# Side-chain replacements in an antibody Fv directed at ribosomal protein uL11

A methionine, set in a loop between a glycine and a glutamate, marks the site considered here on the large ribosomal subunit protein uL11 of Rickettsia massiliae. The binder is an antibody Fv, numbered sequentially along each of its heavy and light chains. Every structure and binding outcome below comes from computational prediction, and none has been measured.

Target sequence: MSQKAIKGYINLIIPATGATPAPPIGPALGQRKVNIAAFCKDFNDATQGMEKGIPLPTVITVYEDSSFSFKIKTPPASYFLKKYAKITKGSSATKKEAVVGKVTMDDCCEIAKLKMPDLNTKNIEAATKIICGSAASMGLEVVGN

Starting antibody: VH: QVQLQQSGPELVRPGASVKMSCKASGYPFALYFMHWVKQRPGQALEWIGMINPFEGVSTLNQKFRGKATLNVDKSSNTAYMQLSSLTSEDSAVYYCARLKRRGSYWGQGTTLTVSS VL: DIQMTQSPASLSASVGETVTITCRASENIDDDLTWYQQKQGKSPQLLVYNADDLEEGVPSRFSGSGSGTQFSLKINSLQPEDFGGYFCQHRDTLPITFGGGTKLEVK

Modelled complex:
């Protein structure tokens, strides 16, 4: 029994159903001699059935024979947080570039559950704190329910 | 491994409502639309609609507006369909399915019998 | 709505024969054609997607072809397990519609 030797990994964020040979996919895969068109087709076929445009962190494994496999991870915490956020601004703030908003602790917990497979912890309380940290980094206030 | 486990058979009277479930595992439930399909003997399958499990927003086939209501519970990875004002025309096998180009998967089906 | 016309509705064949099932769409659907197998009392199983792409684990005796409005599923050298129901589907345009099905029977 032999398995393919891994030559390396390529990490990209690719929108659901939106893989194209354009940068960053084409250059990243081309440098490693990976079949760009095959990857785009496989990724788009695998993500057809999702809402278009969801940002998907993708780990591409490149093998010594230039074949590939890939794993699609859950969307970034920021994607989920933007969906849950409630904007808190006065009428004069509608032109501000930064979004100021709120999420609840329950929202963060729900997001933590969704992202648990990709987090380095199995403890929901620790995972929720990670999501709360991401919310704070985006300028979101974490409030009670 | 993808699994879609549907609730058991239902025997109901005309005019009643029924709610059936579809519990998903083996894939990120909240990220893929869940579809519902009706199968009656001697007829082509009919698409009832789909639901985005993350947002809970559904899209129904016009034929089933007012008949079917789709819901999800993200915390239990379960989709639900309610059928209302049942008639004998609603007797069928109902499937939940994750419909995709590659890797479409169907539940085992729920048989609904509407009988006086 | 896109109508999917599948033929024949019923087909009898012997083990070892080659059969072809056709599906016609009422308007252009490019390669958006999926083939399923459905045995009596069972859920549909994916065979072919994108008109001619074989799902992983499906025997190579199955093949799909076509584009636009005319599509075919070919089964070479029928095996006993191949008897049952077959139907086509498109999915990129809502509502999703299905062919009327083909019952493939031994004899």
């Amino acid at each position: 029994m032999s398995q393919k030797a891994i030559k390396g990994y390529i990490n990209l964020i690719i929108p659901a159903t939106g893989a194209t040979p354009a940068p960053p996919i084409g250059p990243a895969l081309g440098q490693r001699k990976v079949n760009i068109a095959a990857f785009c087709k496989d990724f788009n076929d695998a993500t057809q059935g999702m809402e278009k445009g969801i940002p998907l962190p993708t780990v591409i494994t490149v093998y010594e024979d230039s074949s590939f496999s890939f794993k699609i991870k859950t969307p970034p915490a920021s994607y989920f947080l933007k969906k849950y956020a409630k904007i808190t601004k006065g009428s004069s703030a509608t032109k501000k570039e930064a979004v100021v908003g709120k999420v609840t602790m329950d929202d963060c917990c729900e997001i933590a559950k969704l992202k648990m497979p990709d987090l380095n912890t199995k403890n929901i309380e620790a995972a929720t704190k990670i999501i709360c940290g991401s919310a704070a980094s985006m300028g979101l206030e974490v409030v009670g329910n | 491994q993808v699994q879609l486990q549907q609730s058991g058979p239902e025997l109901v009277r005309p005019g009643a409502s029924v709610k059936m479930s579809c519990k998903a595992s083996g894939y990120p439930f909240a990220l893929y639309f869940m579809h519902w399909v009706k199968q009656r003997p001697g007829q082509a399958l009919e698409w009832i609609g789909m639901i985005n499990p993350f947002e809970g927003v559904s899209t129904l086939n016009q034929k089933f507006r007012g008949k079917a209501t789709l819901n999800v519970d993200k915390s239990s990875n379960t989709a639900y369909m309610q059928l209302s004002s049942l008639t004998s025309e609603d007797s069928a096998v109902y499937y939940c399915a994750r419909l995709k180009r590659r890797g479409s998967y169907w539940g085992q089906g729920t048989t609904l019998t509407v009988s006086s | 709505d896109i109508q999917m016309t599948q033929s024949p509705a019923s087909l009898s064949a012997s083990v070892g024969e080659t059969v072809t099932i056709t599906c016609r769409a009422s308007e252009n659907i490019d390669d958006d054609l999926t083939w399923y197998q459905q045995k009596q009392g069972k859920s549909p199983q994916l065979l072919v997607y994108n008109a001619d792409d074989l799902e992983e684990g499906v025997p190579s005796r199955f093949s799909g072809s076509g584009s636009g409005t005319q599509f075919s599923l070919k089964i070479n050298s029928l095996q006993p397990e191949d008897f049952g129901g077959y139907f086509c589907q498109h999915r990129d345009t809502l509502p999703i519609t299905f062919g009327g099905g083909t019952k493939l029977e031994v004899k």

That methionine is target M50. To one side lie target P75, F80, K83, Y84 and L114, a largely hydrophobic surface facing heavy CDR-H1 and CDR-H2. To the other, a polar helix presents target K41, D42, D45, A46 and Q48 to CDR-H3 and the light chain. Each design is compared with the baseline, the best antibody so far, which is initially the starting sequence.

## Heavy L31Y, heavy F33W and light D92E

With heavy L31Y, heavy F33W and light D92E, the modelled interface deteriorates. In the baseline, heavy L31 nestles among target M50, P75 and F80, heavy F33 lies against M50 and forms a backbone hydrogen bond with G49, and light D92 only grazes Q48. The variant cannot be placed reliably. Larger side chains may crowd M50, although no replacement is isolated.

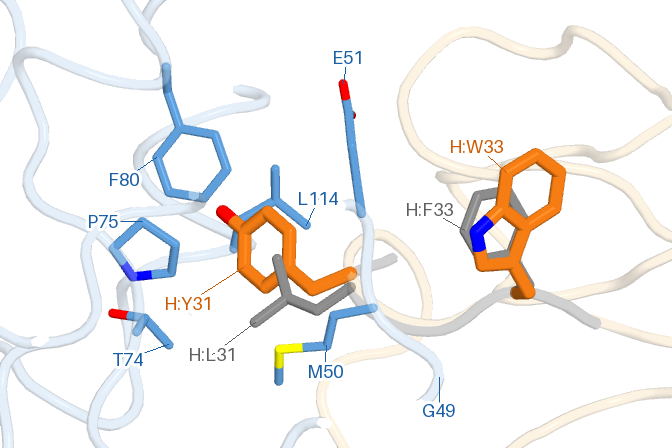
Heavy L31Y and F33W overlaid on the earlier pose near target M50, P75 and F80, with old side chains gray, new ones orange and target residues blue. Each close-up shows one of several predicted models, with close polar atoms joined by dashes; some don't hold up in repeat predictions, and the text doesn't count them.

## Heavy Y32F

Heavy Y32F leaves the modelled interface about as good as before, and the baseline stands. Removing the hydroxyl costs a hydrogen bond to the backbone of target A46, but the ring still covers G49 and M50. Elsewhere, heavy K74 loses its salt bridge to target E110. Both polar links appear dispensable.

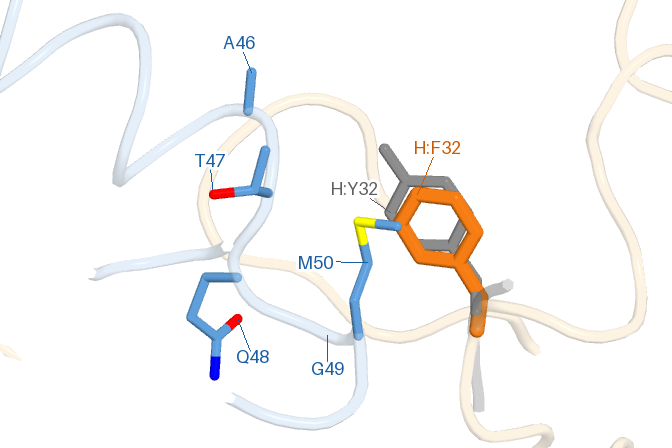
Heavy Y32F beside target A46, G49 and M50.

## Heavy L99F and light N50H

When heavy L99F accompanies light N50H, the modelled interface deteriorates. Heavy L99 originally just brushes target G49, while light N50 hydrogen-bonds to target D45. No dependable pose emerges for the new pair. Histidine may not reproduce the amide's bonding geometry, or phenylalanine may be too bulky beneath CDR-H3.

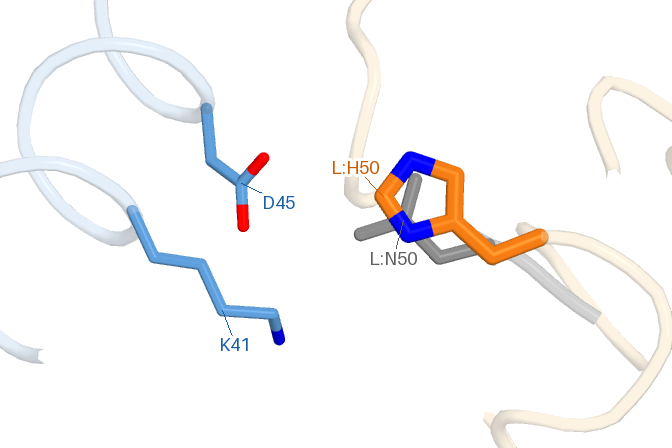
Light N50H near target K41 and D45.

## Heavy F54M

On its own, heavy F54M makes the modelled interface deteriorate. The phenylalanine of CDR-H2 rests against target F80, K83, Y84 and L114, whereas the methionine variant has no trustworthy pose. A flexible chain plausibly covers this patch less well than a flat ring, at least with the starting residues around it.

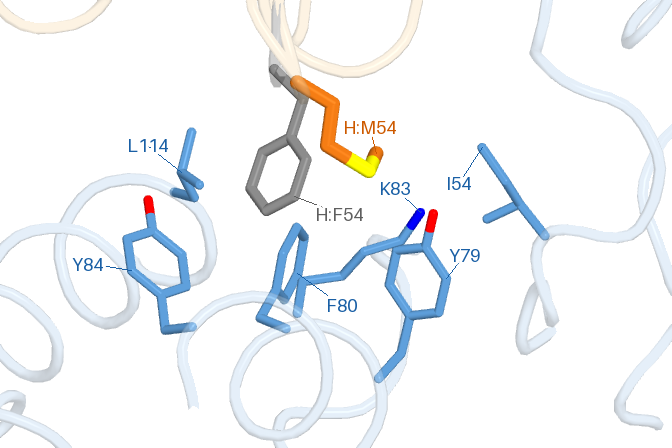
Heavy F54M overlaid on the earlier pose near target F80, K83, Y84 and L114.

## Heavy Y32F and light R91L

Combining heavy Y32F with light R91L improves the modelled interface, and both enter the baseline. Heavy F32 again keeps target G49 and M50 while giving up A46. In CDR-L3, the hydrogen bond from light R91 to target Q48 becomes a faint leucine contact.

Because heavy Y32F alone is neutral, the gain points to light R91L, by itself or in concert with it. The contacts do not explain the benefit, but burying an arginine without an acidic partner may cost more than its hydrogen bond repays.

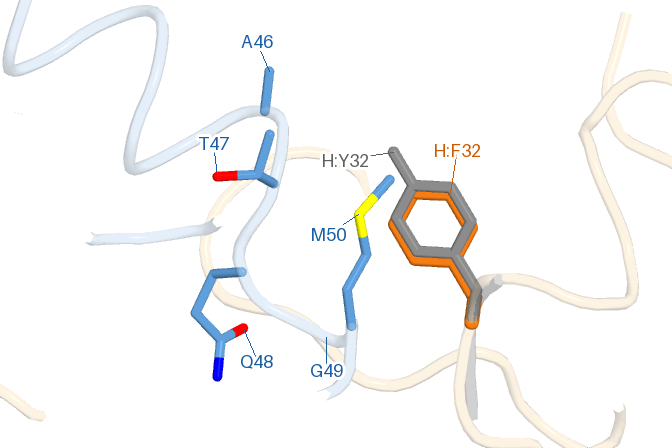
Heavy Y32F with target residues A46 to M50.

## Heavy F54Y, light N50F and light L91I

Under heavy F54Y, light N50F and light L91I, the modelled interface deteriorates sharply, and the pose becomes uncertain. Heavy Y54 adds a hydroxyl where the baseline meets target F80 and L114, and light I91 reshapes a side chain that scarcely reaches Q48. Light F50 cannot donate the hydrogen bond to target D45, a plausible liability, although the three effects are inseparable.

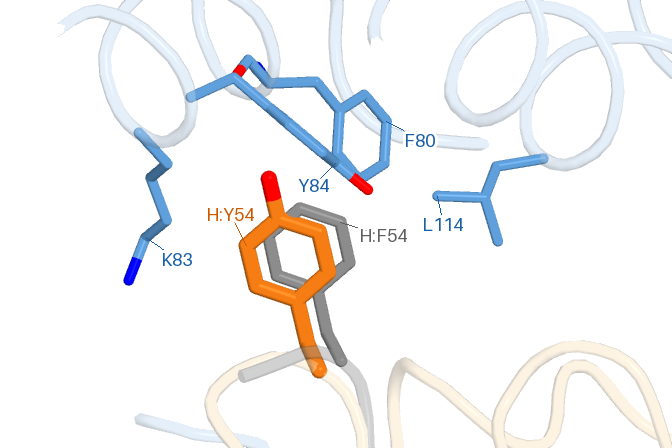
Heavy F54Y among target F80, K83, Y84 and L114.

## Heavy L31I, heavy F32V and light Y49W

Heavy L31I, heavy F32V and light Y49W together bring a marked deterioration of the modelled interface. In the baseline, heavy L31 touches target P75, heavy F32 covers G49 and M50, and framework residue light Y49 skims D45. The variant's placement is unresolved. Adjacent β-branched residues could distort CDR-H1, and valine lacks the reach of a ring, but the bulky tryptophan may also contribute.

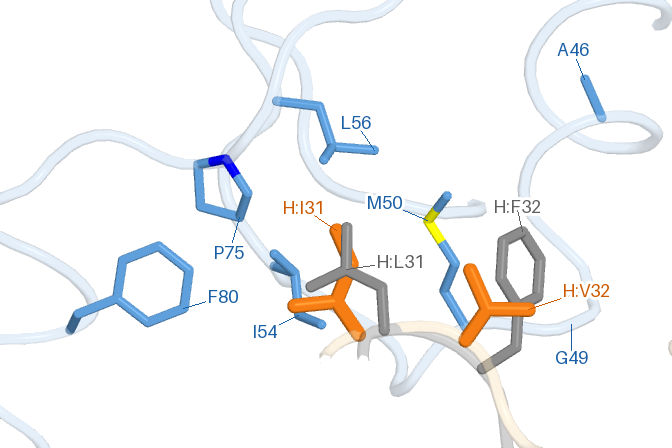
Heavy L31I and F32V near target G49, M50, P75 and F80.

## Heavy N52P and light D53L

The pairing of heavy N52P and light D53L causes the modelled interface to deteriorate. Proline gives up the hydrogen bond from heavy N52 to target E51. Light L53 has no lasting target contact, so the aspartate's salt bridge to K41 disappears along with its unfavorable proximity to D45.

Heavy L31 gains contacts with target E51 and I54, but the salt bridges from heavy E55 to target K83 and heavy R102 to target D42 are lost. The forfeited polar pairings seem to outweigh the gains.

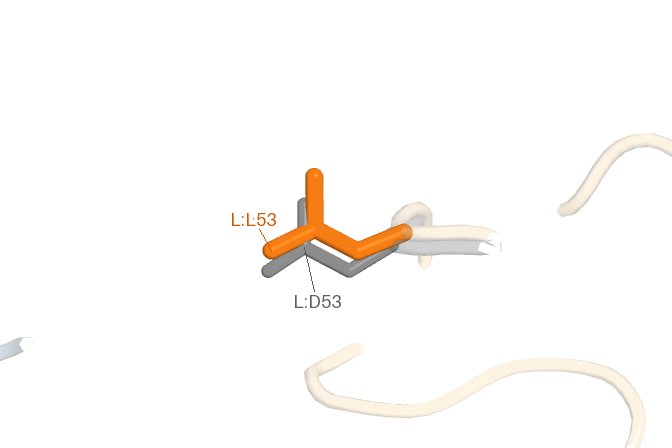
Light D53L with the old binder overlaid on the new pose and no target residue close enough to draw.

## Heavy F33Y, F54M and K100Q

With heavy F33Y, F54M and K100Q, the modelled interface improves, and all three are carried forward. Heavy Y33 preserves the backbone bond to target G49 and the contacts with M50 and E51. Heavy Q100 keeps the lysine's hydrogen bond to the A46 backbone and its contact with Q48, but not its bond to the D45 backbone.

Heavy M54 holds target F80 and K83 while releasing Y84 and L114. Heavy A30 now reaches L114, and light D92 hydrogen-bonds to Q48. Since F54M alone is unfavorable in the starting antibody, its effect appears to depend on context, and it may merely be tolerated here. No single replacement can be credited.

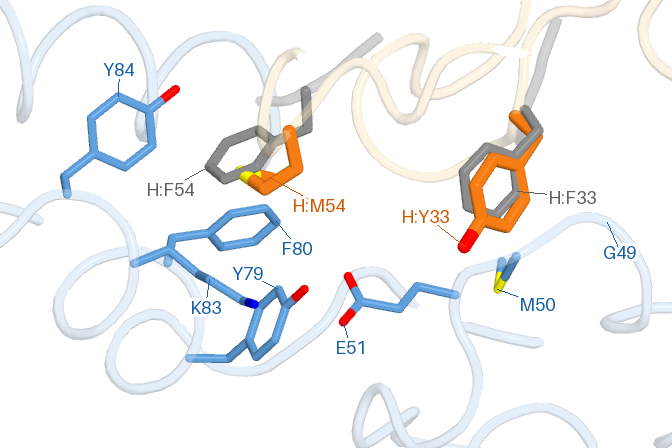
Heavy F54M and F33Y near target G49, M50, E51, F80 and K83.

## Heavy N52K, light L91A and light D92H

After heavy N52K, light L91A and light D92H, the modelled interface is essentially no better or worse, so none is kept. Heavy K52 turns the hydrogen bond with target E51 into a salt bridge. Meanwhile, light A91 and H92 both lose touch with target Q48, and heavy A30 leaves L114. Gains and losses may cancel, or these contacts may each count for little.

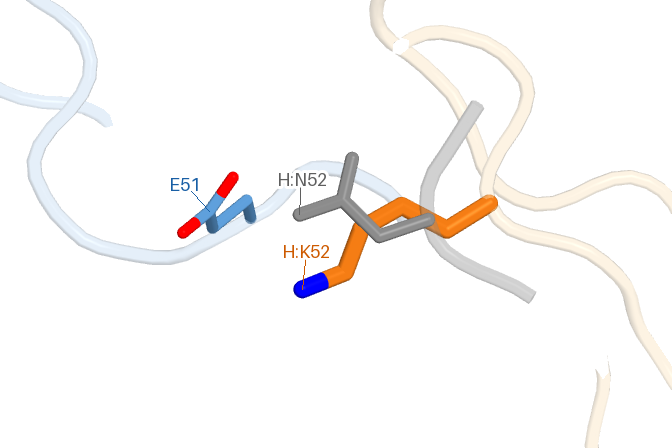
Heavy N52K beside target E51.

## Heavy A30M, heavy F32V and light D31W

The modelled interface responds to heavy A30M, heavy F32V and light D31W by deteriorating. Heavy M30 retains target L114, but heavy V32 touches M50 without G49, and light W31 loses the aspartate's slight contact with K41. A new salt bridge from heavy R101 to target D45 does not compensate. Both designs containing V32 fare poorly, which suggests a need for the ring without isolating it.

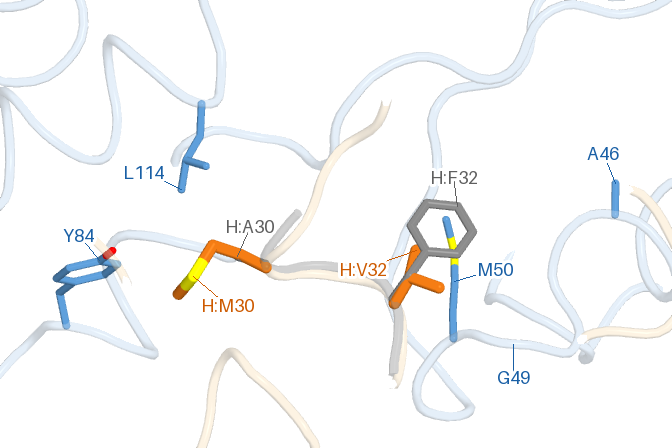
Heavy F32V and A30M near target G49, M50, Y84 and L114.

## Heavy A30V

The single replacement heavy A30V improves the modelled interface and joins the baseline. Valine meets target L114 as alanine does, and neighboring heavy L31 regains contact with M50. Two extra methyl groups probably fill the space beside L114 more snugly and help seat CDR-H1, with less bulk and flexibility than methionine.

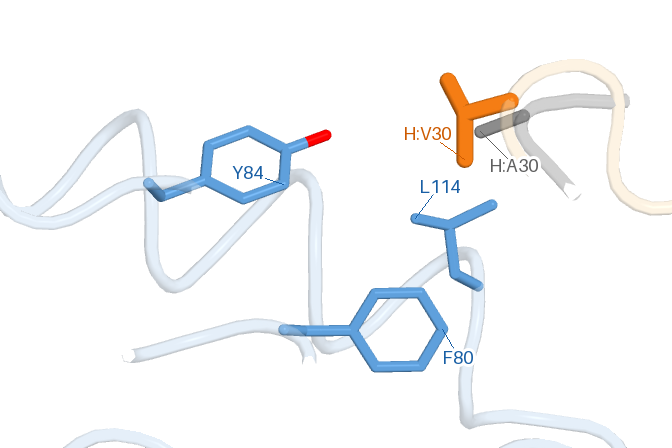
Heavy A30V near target F80, Y84 and L114.

## Heavy S58T, heavy S104A and light L94N

Heavy S58T, heavy S104A and light L94N make no appreciable difference to the modelled interface and are set aside. None of these positions engages the target consistently, before or after. Heavy R101 gains a salt bridge to target D45, without evident benefit.

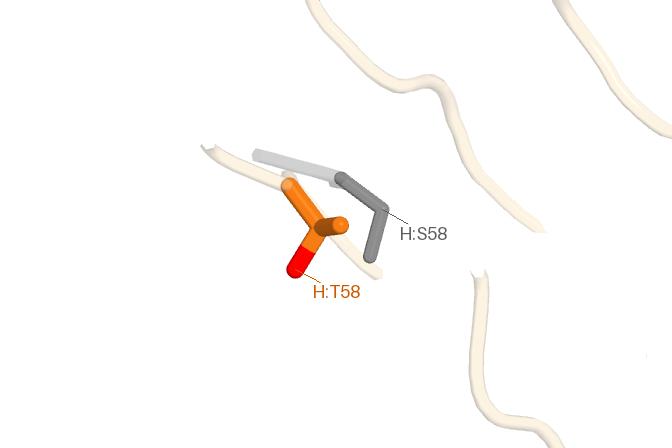
Heavy S58T, with no target residue near enough to be shown.

## Light L94N

Taken alone, light L94N also holds the modelled interface level, and the baseline is retained. Neither leucine nor asparagine makes a persistent target contact, so polarity here seems unimportant. Light L91 slips away from target Q48 at no apparent cost.

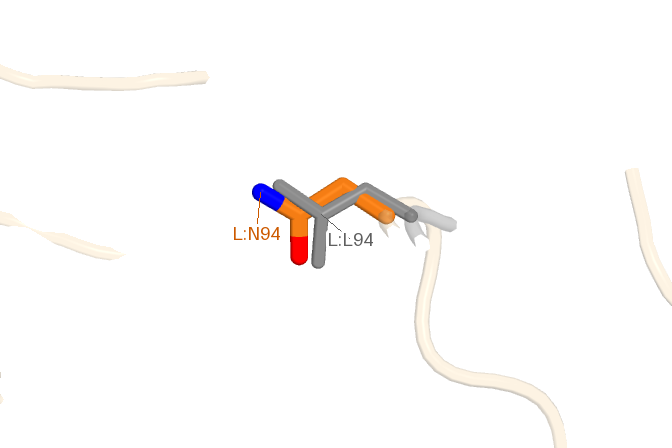
Light L94N, with no target residue within drawing range.

## The resulting antibody

The best design carries heavy A30V, Y32F, F33Y, F54M and K100Q with light R91L. Its modelled interface is confidently placed and greatly improved over the start.

Final antibody: VH: QVQLQQSGPELVRPGASVKMSCKASGYPFVLFYMHWVKQRPGQALEWIGMINPMEGVSTLNQKFRGKATLNVDKSSNTAYMQLSSLTSEDSAVYYCARLQRRGSYWGQGTTLTVSS VL: DIQMTQSPASLSASVGETVTITCRASENIDDDLTWYQQKQGKSPQLLVYNADDLEEGVPSRFSGSGSGTQFSLKINSLQPEDFGGYFCQHLDTLPITFGGGTKLEVK

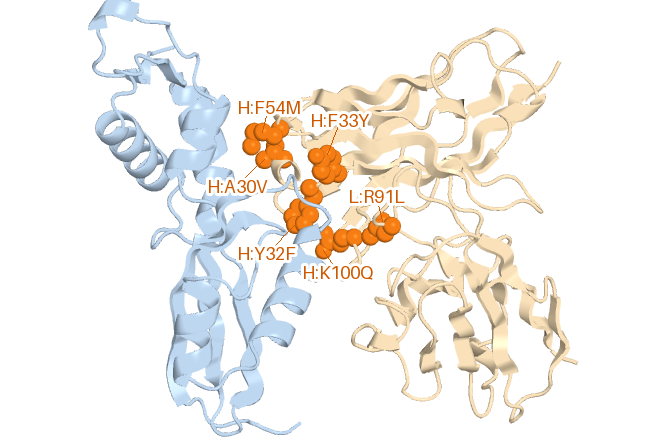
The whole final complex, with the target pale blue, the binder pale orange and side chains that differ from the start as orange spheres.

## What the predictions favor

The predictions favor a closely fitted, largely hydrophobic CDR-H1. This means a compact valine at heavy 30 against target L114, leucine at heavy 31 among M50, P75 and F80, and aromatic rings at heavy 32 and 33 over M50, with the backbone bond to G49 intact. Heavy 54 suits a hydrophobic side chain against target F80 and K83, with methionine acceptable only in some contexts.

Around this core, they favor hydrogen-bond donors at heavy 52 for target E51, heavy 100 for the A46 backbone and light 50 for D45. Acidic residues at heavy 55 and light 31 complement target K83 and K41. Near Q48, light 91 appears better as leucine than as arginine, while heavy 58, heavy 104 and light 94 show little preference among the residues tried.

The predictions discourage valine at heavy 32, rings at light 50, proline at heavy 52, leucine at light 53 and departures from leucine at heavy 31, although each is seen only alongside other replacements. Overall, they favor snug packing around the M50 loop more clearly than additional salt bridges.